The target is a prophage transcriptional regulator from Betaproteobacteria.

Target sequence: MPHDEYVLVPRLAVKASAGNGKLVWQVDEKGQRQAFRKAWLERLGMKPEYAATIVADGMSMAPRIEDGDSLVVNYKEHTIASGKVYVFTFAYELFIKRLYRGTDAVRVVSDNPDKSRYPDWQIPAERLNDLTVIARVVAVSGAI

Starting nanobody, numbered sequentially along the chain: EVQLVESGGGLVQAGGSLRLSCVASGITLGNKLNAWYRQPPGNERDWVATILRGVAFYADSVKGRFTVSRDNAKNTLYLQMNSLEPEDTATYYCWDYSNAIWGQGTLVTVSS

Computed backbone of the complex, before any changes:
Amino acid sequence: MPHDEYVLVPRLAVKASAGNGKLVWQVDEKGQRQAFRKAWLERLGMKPEYAATIVADGMSMAPRIEDGDSLVVNYKEHTIASGKVYVFTFAYELFIKRLYRGTDAVRVVSDNPDKSRYPDWQIPAERLNDLTVIARVVAVSGAI
Amino acid sequence: EVQLVESGGGLVQAGGSLRLSCVASGITLGNKLNAWYRQPPGNERDWVATILRGVAFYADSVKGRFTVSRDNAKNTLYLQMNSLEPEDTATYYCWDYSNAIWGQGTLVTVSS
Repeated sequence: MPHDEYVLVPRLAVKASAGNGKLVWQVDEKGQRQAFRKAWLERLGMKPEYAATIVADGMSMAPRIEDGDSLVVNYKEHTIASGKVYVFTFAYELFIKRLYRGTDAVRVVSDNPDKSRYPDWQIPAERLNDLTVIARVVAVSGAI
Repeated sequence: EVQLVESGGGLVQAGGSLRLSCVASGITLGNKLNAWYRQPPGNERDWVATILRGVAFYADSVKGRFTVSRDNAKNTLYLQMNSLEPEDTATYYCWDYSNAIWGQGTLVTVSS
């Protein structure tokens, strides 16, 4: 297989810091990796070297993203564009949600239409220093 | 057996105060995300306040008047509501993000 047609995409690892419990993240170059066609990643609008994977947990982003789905993320994209899905930390917790940037808040939206279980919430401007955007979610795959 | 139970609602005059409680059983609230929402009569459920790992934040309509807190020894979420206005009349619900569960609600009526 020609190596320039495929790239091995590493896992995005998120761990609690030993010292203070803050979440830290890094690309895990030594762990399990997934092969993707280089052209496919480029069609998603990112450089292949910016790609990583993370596994979704829970049903809050259903139906497009379900529990256990593998997500392809651009871990060099850290600026919130309204209506896109991001991996982020807030107050030492990891989230995968759709974000909308307003003038004085970031609205956090679960895509699951069951709003009685997955209501919207907000991060107000005075708490945005507690928000760290890690990556934008660009693709999803999962079992059926 | 997992449930959240709100209490502390009632009738209060404008300018008054109430403290709502939400007792969790079958789960531990811990440092996870918990929130208060409210549903005014005939309206949608609106976000009020959130607490996550000691960080608290509020909807603009309640800032400076309401305070969310959590007592982990009692496994209880609180909402202190001061300077109540008739527009605060609603059924108030607590919510646990981790388990995606709600309490049954407690009615607050603020009279003028």

All structures and changes in binding described here are computational predictions, not measurements.

## F57E and Y97A

The predicted interaction with the target suffers badly when the binder carries F57E and Y97A. In the starting design, which serves as the reference, Phe57 of CDR2 rests against the target's Phe90, Trp121, Pro124 and Arg127, while Tyr97 of CDR3 lies against its Phe95 and Lys97. The mutant cannot be placed reliably, so its contacts are unknown. Glutamate would bring charge to a largely nonpolar patch and alanine would remove a ring, but their effects cannot be separated.

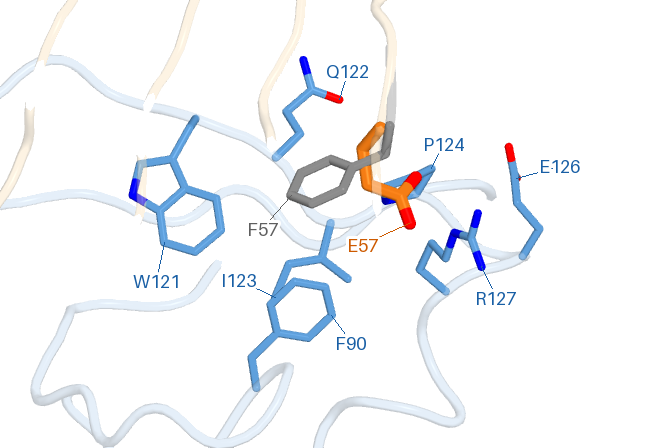
F57E is overlaid on the reference pose near the target's Phe90, Trp121, Pro124 and Arg127, with the old side chain gray, the new one orange and target residues blue. These views use one predicted model apiece and draw its polar contacts as dashes; the text follows the consensus of the predictions, so the two can differ.

## V55Y

The V55Y mutant is predicted to bind less strongly than the reference. The binder's Val55, in CDR2, sits against the target's Ala91 and Arg127, and with tyrosine there the model settles on no dependable arrangement. A plausible reading is that the space suits a compact side chain and cannot readily take a phenol ring.

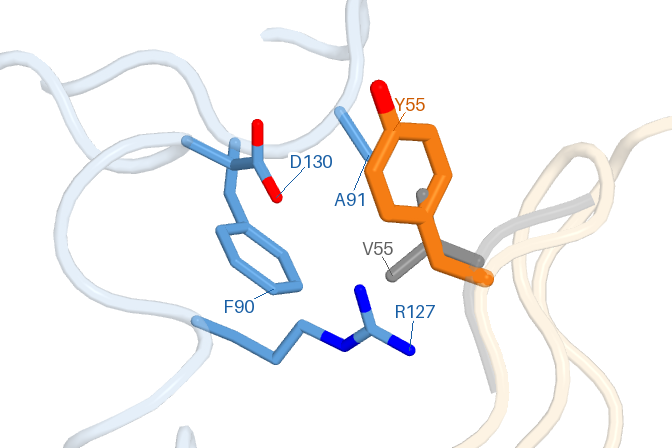
V55Y is shown with the target's Phe90, Ala91, Arg127 and Asp130.

## L52F

On this prediction, L52F would weaken binding. Leu52 of CDR2 nestles among the target's Phe90, Ala91, Glu93 and Phe95, where a strand turns through a loop into the next strand. The mutant's binding mode is uncertain. Phenylalanine preserves the nonpolar character, so the likely difficulty is shape: a broad, rigid ring may not fit where branched leucine does.

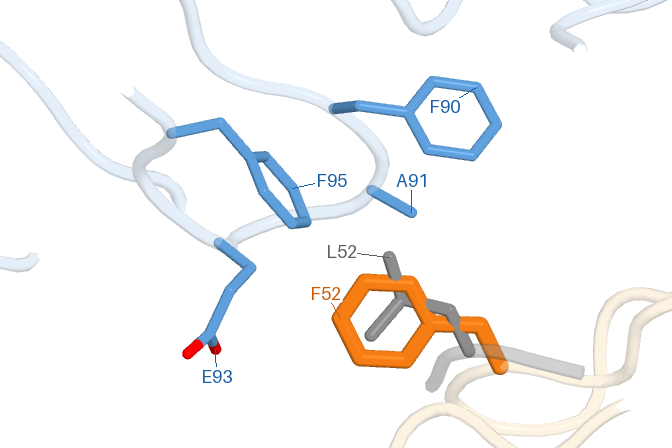
L52F is shown with the target's Phe90, Ala91, Glu93 and Phe95.

## A56S

The binder with A56S roughly matches the reference in predicted binding. Ala56 of CDR2 hydrogen-bonds to the target's Arg127 through its backbone, and serine does the same. A main-chain bond needs no particular side chain, which probably explains why the added hydroxyl matters so little. The reference keeps alanine.

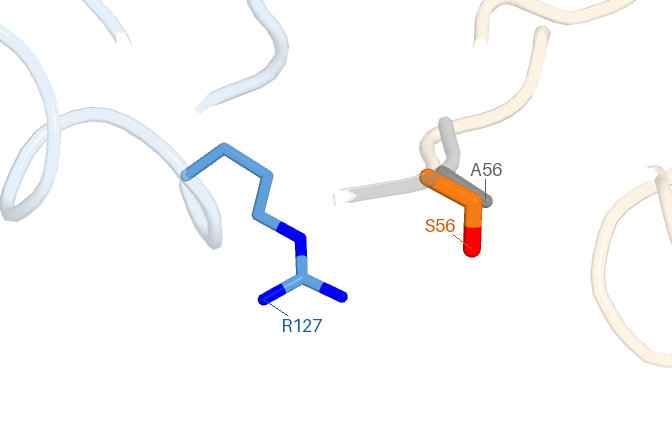
A56S is shown with the target's Arg127.

## N31Y and L33I

The form carrying N31Y and L33I is expected to grip the target less tightly. Both positions lie in CDR1, where Asn31 only grazes the target's Glu93 and Leu33 leans on its Phe95 and Trp121. No trustworthy complex emerges for the mutant. Isoleucine branches closer to the backbone than leucine and may meet those rings less well, while tyrosine adds bulk at the rim. Either could be responsible.

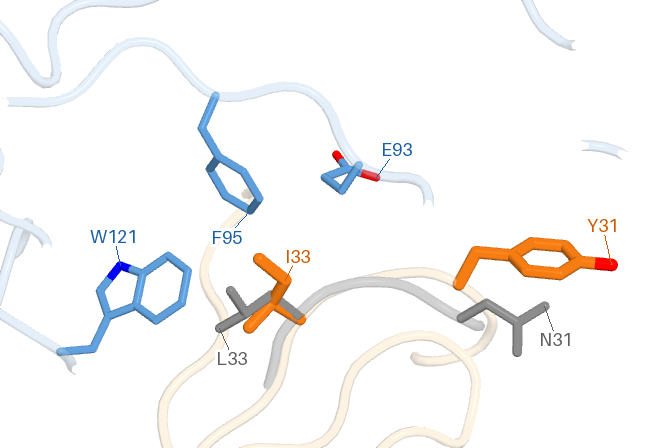
L33I and N31Y are shown with the target's Glu93, Phe95 and Trp121.

## R53G and Y97V

With R53G and Y97V together, the modelled interaction suffers severely. In the reference, Arg53 of CDR2 lies along the target's Tyr92, and the binder's Tyr97 covers the target's Phe95 and Lys97. The mutant's position on the target is unresolved. Glycine removes a side chain and loosens the backbone, and valine lacks the reach of tyrosine. This pair, like F57E with Y97A, removes the ring at 97, which hints at its value without isolating it.

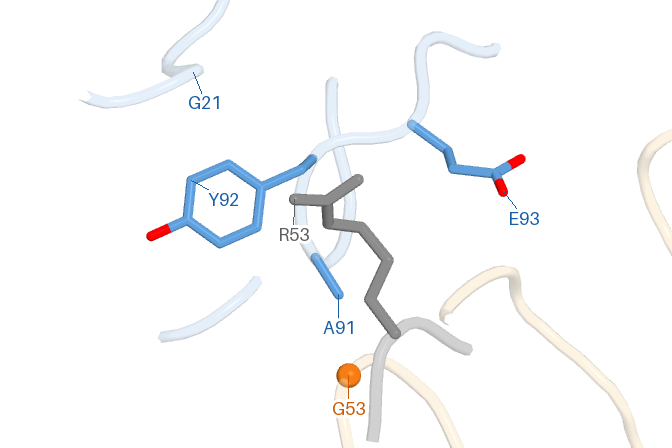
R53G is shown with the target's Gly21, Ala91, Tyr92 and Glu93.

## W95L

The W95L mutant binds far less strongly than the reference in the model. The binder's Trp95, in CDR3, rests on the target's Pro119 and hydrogen-bonds to the backbone of Arg117 in the same loop. The leucine version yields no reliable structure of the complex. Leucine offers neither a flat face for proline to stack on nor a side-chain hydrogen-bond donor, so nonpolar character alone appears insufficient here.

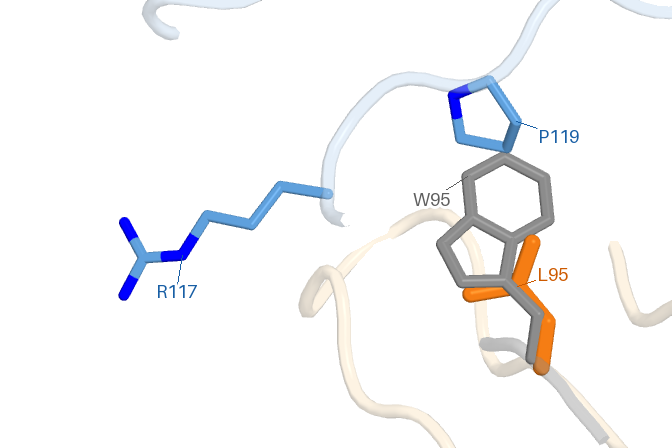
W95L is shown with the target's Arg117 and Pro119.

## A56L

By the same calculation, A56L would leave binding essentially unchanged. The binder's Leu56 retains the backbone hydrogen bond that alanine makes to the target's Arg127, and gains no contact. With alanine, serine and leucine all behaving alike, this side chain probably points away from the target. The starting design remains the reference.

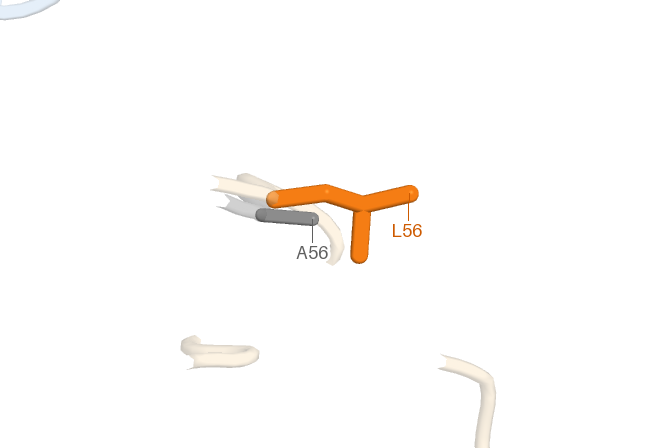
A56L is shown with no target residue close enough to be drawn.

## R53G and V55Y

The binder with R53G and V55Y is predicted to underperform the reference. The mutations replace two CDR2 side chains, Arg53 against the target's Tyr92 and Val55 against its Ala91 and Arg127, and leave the docking uncertain. V55Y is unfavorable alone, so the role of glycine cannot be read from this result. Any room freed at 53 evidently fails to rescue tyrosine at 55.

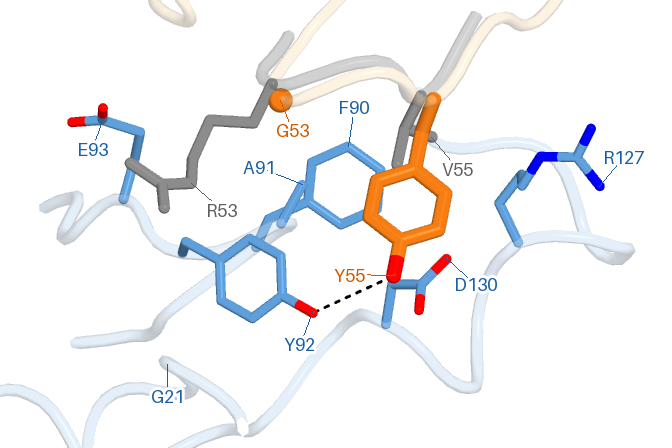
V55Y and R53G are shown with the target's Phe90, Ala91, Tyr92, Glu93 and Arg127, among others.

## L33Y

The L33Y form holds the target less tightly, according to the model. The binder's Leu33 touches the target's Phe95 and Trp121, but no well-defined complex shows what tyrosine does instead. Aromatic neighbors do not necessarily call for an aromatic partner. The ring may be too wide or too rigid for the available space, or its hydroxyl may lack a partner.

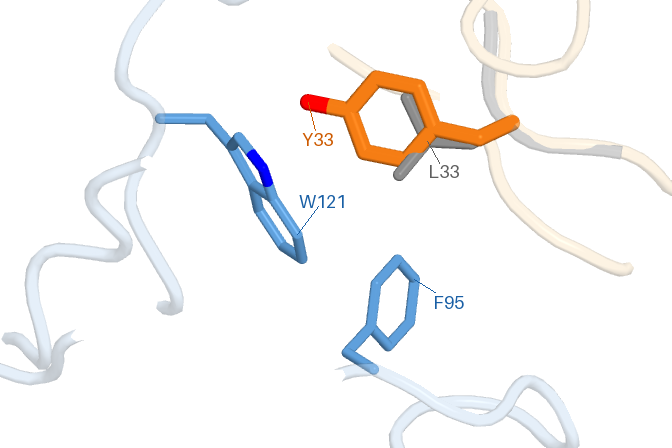
L33Y is shown with the target's Phe95 and Trp121.

## L52Q

The computed interaction suffers heavily under L52Q. The binder gives up the leucine that fits among the target's Phe90, Ala91, Glu93 and Phe95, and no convincing placement is found. Glutamine is similar in size, but its amide would be costly to bury against phenylalanine rings. Together with the milder loss for L52F, this suggests that the site demands a nonpolar side chain first and the appropriate shape second.

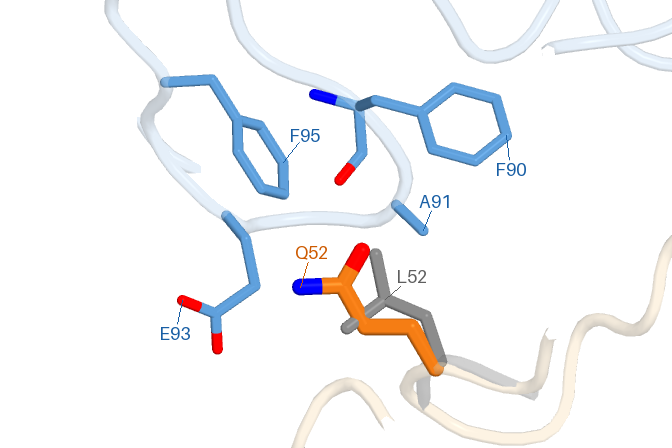
L52Q is overlaid on the reference pose with the target's Phe90, Ala91, Glu93 and Phe95.

## R53N and A56L

The mutant combining R53N and A56L is predicted to bind more strongly than the reference. Where Arg53 lies against the target's Tyr92, Asn53 forms a hydrogen bond to the backbone of the target's Ala91. The binder's Leu56 simply keeps the main-chain bond to Arg127. Because A56L alone is neutral, the gain most likely comes from R53N, whose short amide can engage the target's loop with less flexibility to lose than arginine. Both mutations are carried into the new reference.

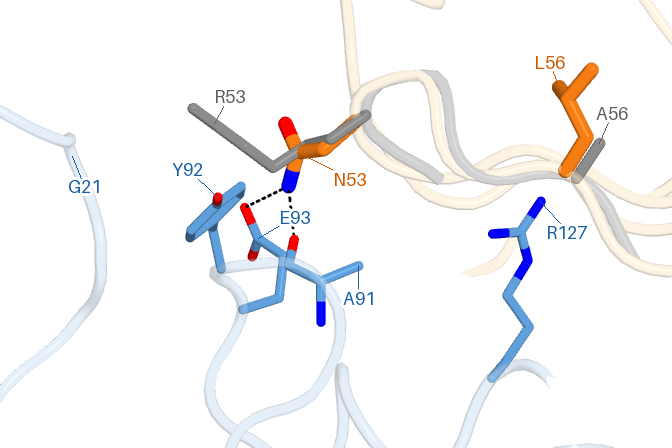
R53N and A56L are shown with the target's Gly21, Ala91, Tyr92, Glu93 and Arg127.

## A100E

On this prediction, A100E would make no appreciable difference to binding. In the reference, Ala100 of CDR3 touches the target's Arg117. Glutamate forms a salt bridge with that arginine and also lies against the target's Tyr118, but the binder's Tyr97 loses a hydrogen bond to the target's Lys97. These changes may cancel, and a salt bridge near solvent often yields little because both charges are already well hydrated. The mutation is not retained.

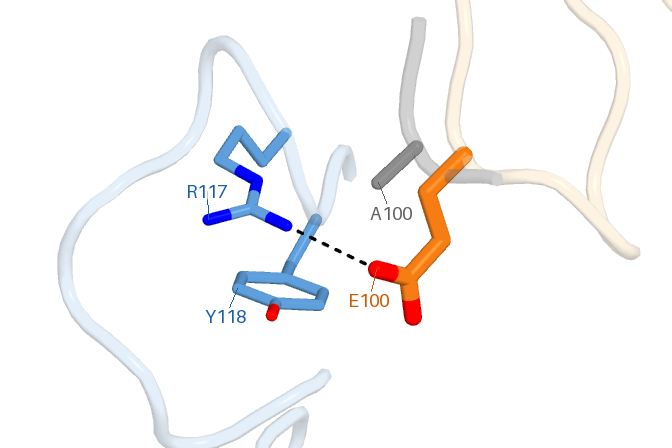
A100E is shown with the target's Arg117 and Tyr118.

## L52F and F57Q

The binder with L52F and F57Q falls far short of the reference in predicted binding. Leu52 and Phe57 of CDR2 both bear on the target's Phe90 and the surface around it, and the double mutant cannot be positioned with any assurance. L52F alone causes a smaller loss in the starting design, so exchanging the ring at 57 for a polar amide probably adds to the damage, although F57Q is not tested separately.

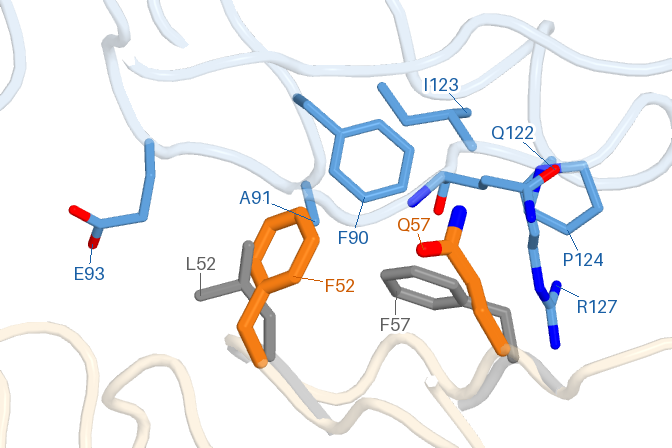
F57Q and L52F are overlaid on the reference pose with target residues including Phe90, Ala91, Glu93, Pro124 and Arg127.

## L33M

The L33M form is computed to grip the target more tightly. In CDR1, Met33 meets the same target residues as leucine, Phe95 and Trp121. Elsewhere, the binder's Lys63 gains packing against the target's Glu126, and its Leu52 loses touch with Phe90. These contacts do not by themselves explain the gain. Methionine is unbranched and flexible, with a sulfur that pairs well with aromatic rings, so it may adapt to the site better than leucine or tyrosine. This mutant becomes the reference.

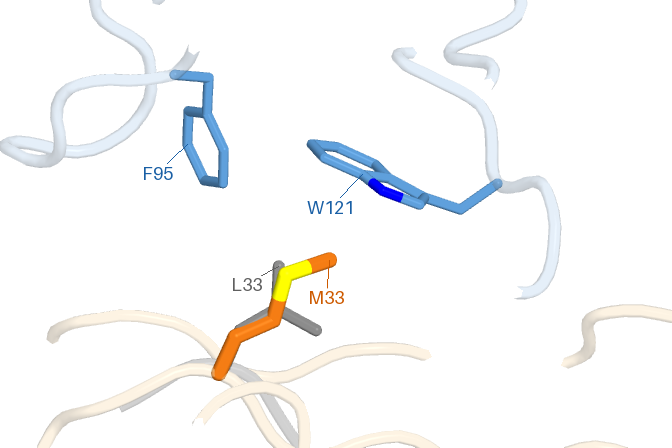
L33M is shown with the target's Phe95 and Trp121.

## N34L

The predicted interaction benefits from N34L. Neither asparagine nor leucine at this CDR1 position makes a lasting contact with the target, so the effect is presumably indirect, perhaps through the binder's internal packing. The binder's Lys32 now packs against the target's Glu93, and Leu52 leaves Glu93 to regain Phe90. Less helpfully, its Ala100 loses contact with Arg117, and its Asp60 approaches the like-charged Glu126 of the target. These mixed shifts offer no clear explanation. The mutation is kept.

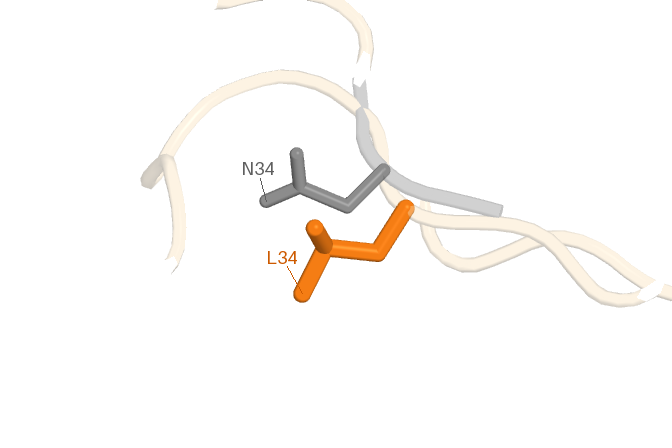
N34L is shown with no target residue near enough to be drawn.

## The resulting design

The best design carries L33M, N34L, R53N and A56L. It is predicted to bind far better than the starting nanobody, through an interface that is modelled with confidence.

Final sequence: EVQLVESGGGLVQAGGSLRLSCVASGITLGNKMLAWYRQPPGNERDWVATILNGVLFYADSVKGRFTVSRDNAKNTLYLQMNSLEPEDTATYYCWDYSNAIWGQGTLVTVSS

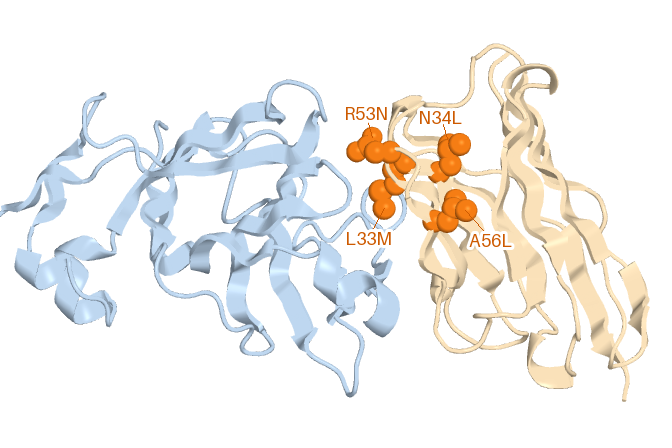
The final complex is shown with the target pale blue, the binder pale orange and the side chains that differ from the start as orange spheres.

## What the target asks of a binder

The predictions favor well-fitted nonpolar side chains against the target's aromatic strand residues. In the final complex, the binder's Leu52 covers Phe90, Ala91 and Phe95, its Phe57 covers Phe90, Trp121 and Pro124, and its flexible Met33 rests on Trp121. Compact Val55 fits against the target's Ala91, Tyr92 and Arg127. Position 53 favors a short polar amide, with asparagine hydrogen-bonding to the target's Glu93 and the backbone of Ala91.

The target's loop around Pro119 is met by aromatic side chains. The binder's Trp95 appears especially important, and the framework's Tyr37 and Trp102 also lie against the proline while bonding to the target's backbone. The binder's Lys32 and Lys63 form salt bridges with the target's Glu93 and Glu126, although these four supporting positions are untested. Leucine is preferred to asparagine at binder position 34, position 56 tolerates varied side chains, and an added salt bridge from position 100 brings no predicted gain.

The predictions argue against aromatic rings at binder positions 33, 52 and 55, a polar amide at 52, and leucine in place of Trp95. They also favor keeping Phe57 and Tyr97, with less certainty: both are changed only in double mutants, and Tyr97 is not among the final interface contacts.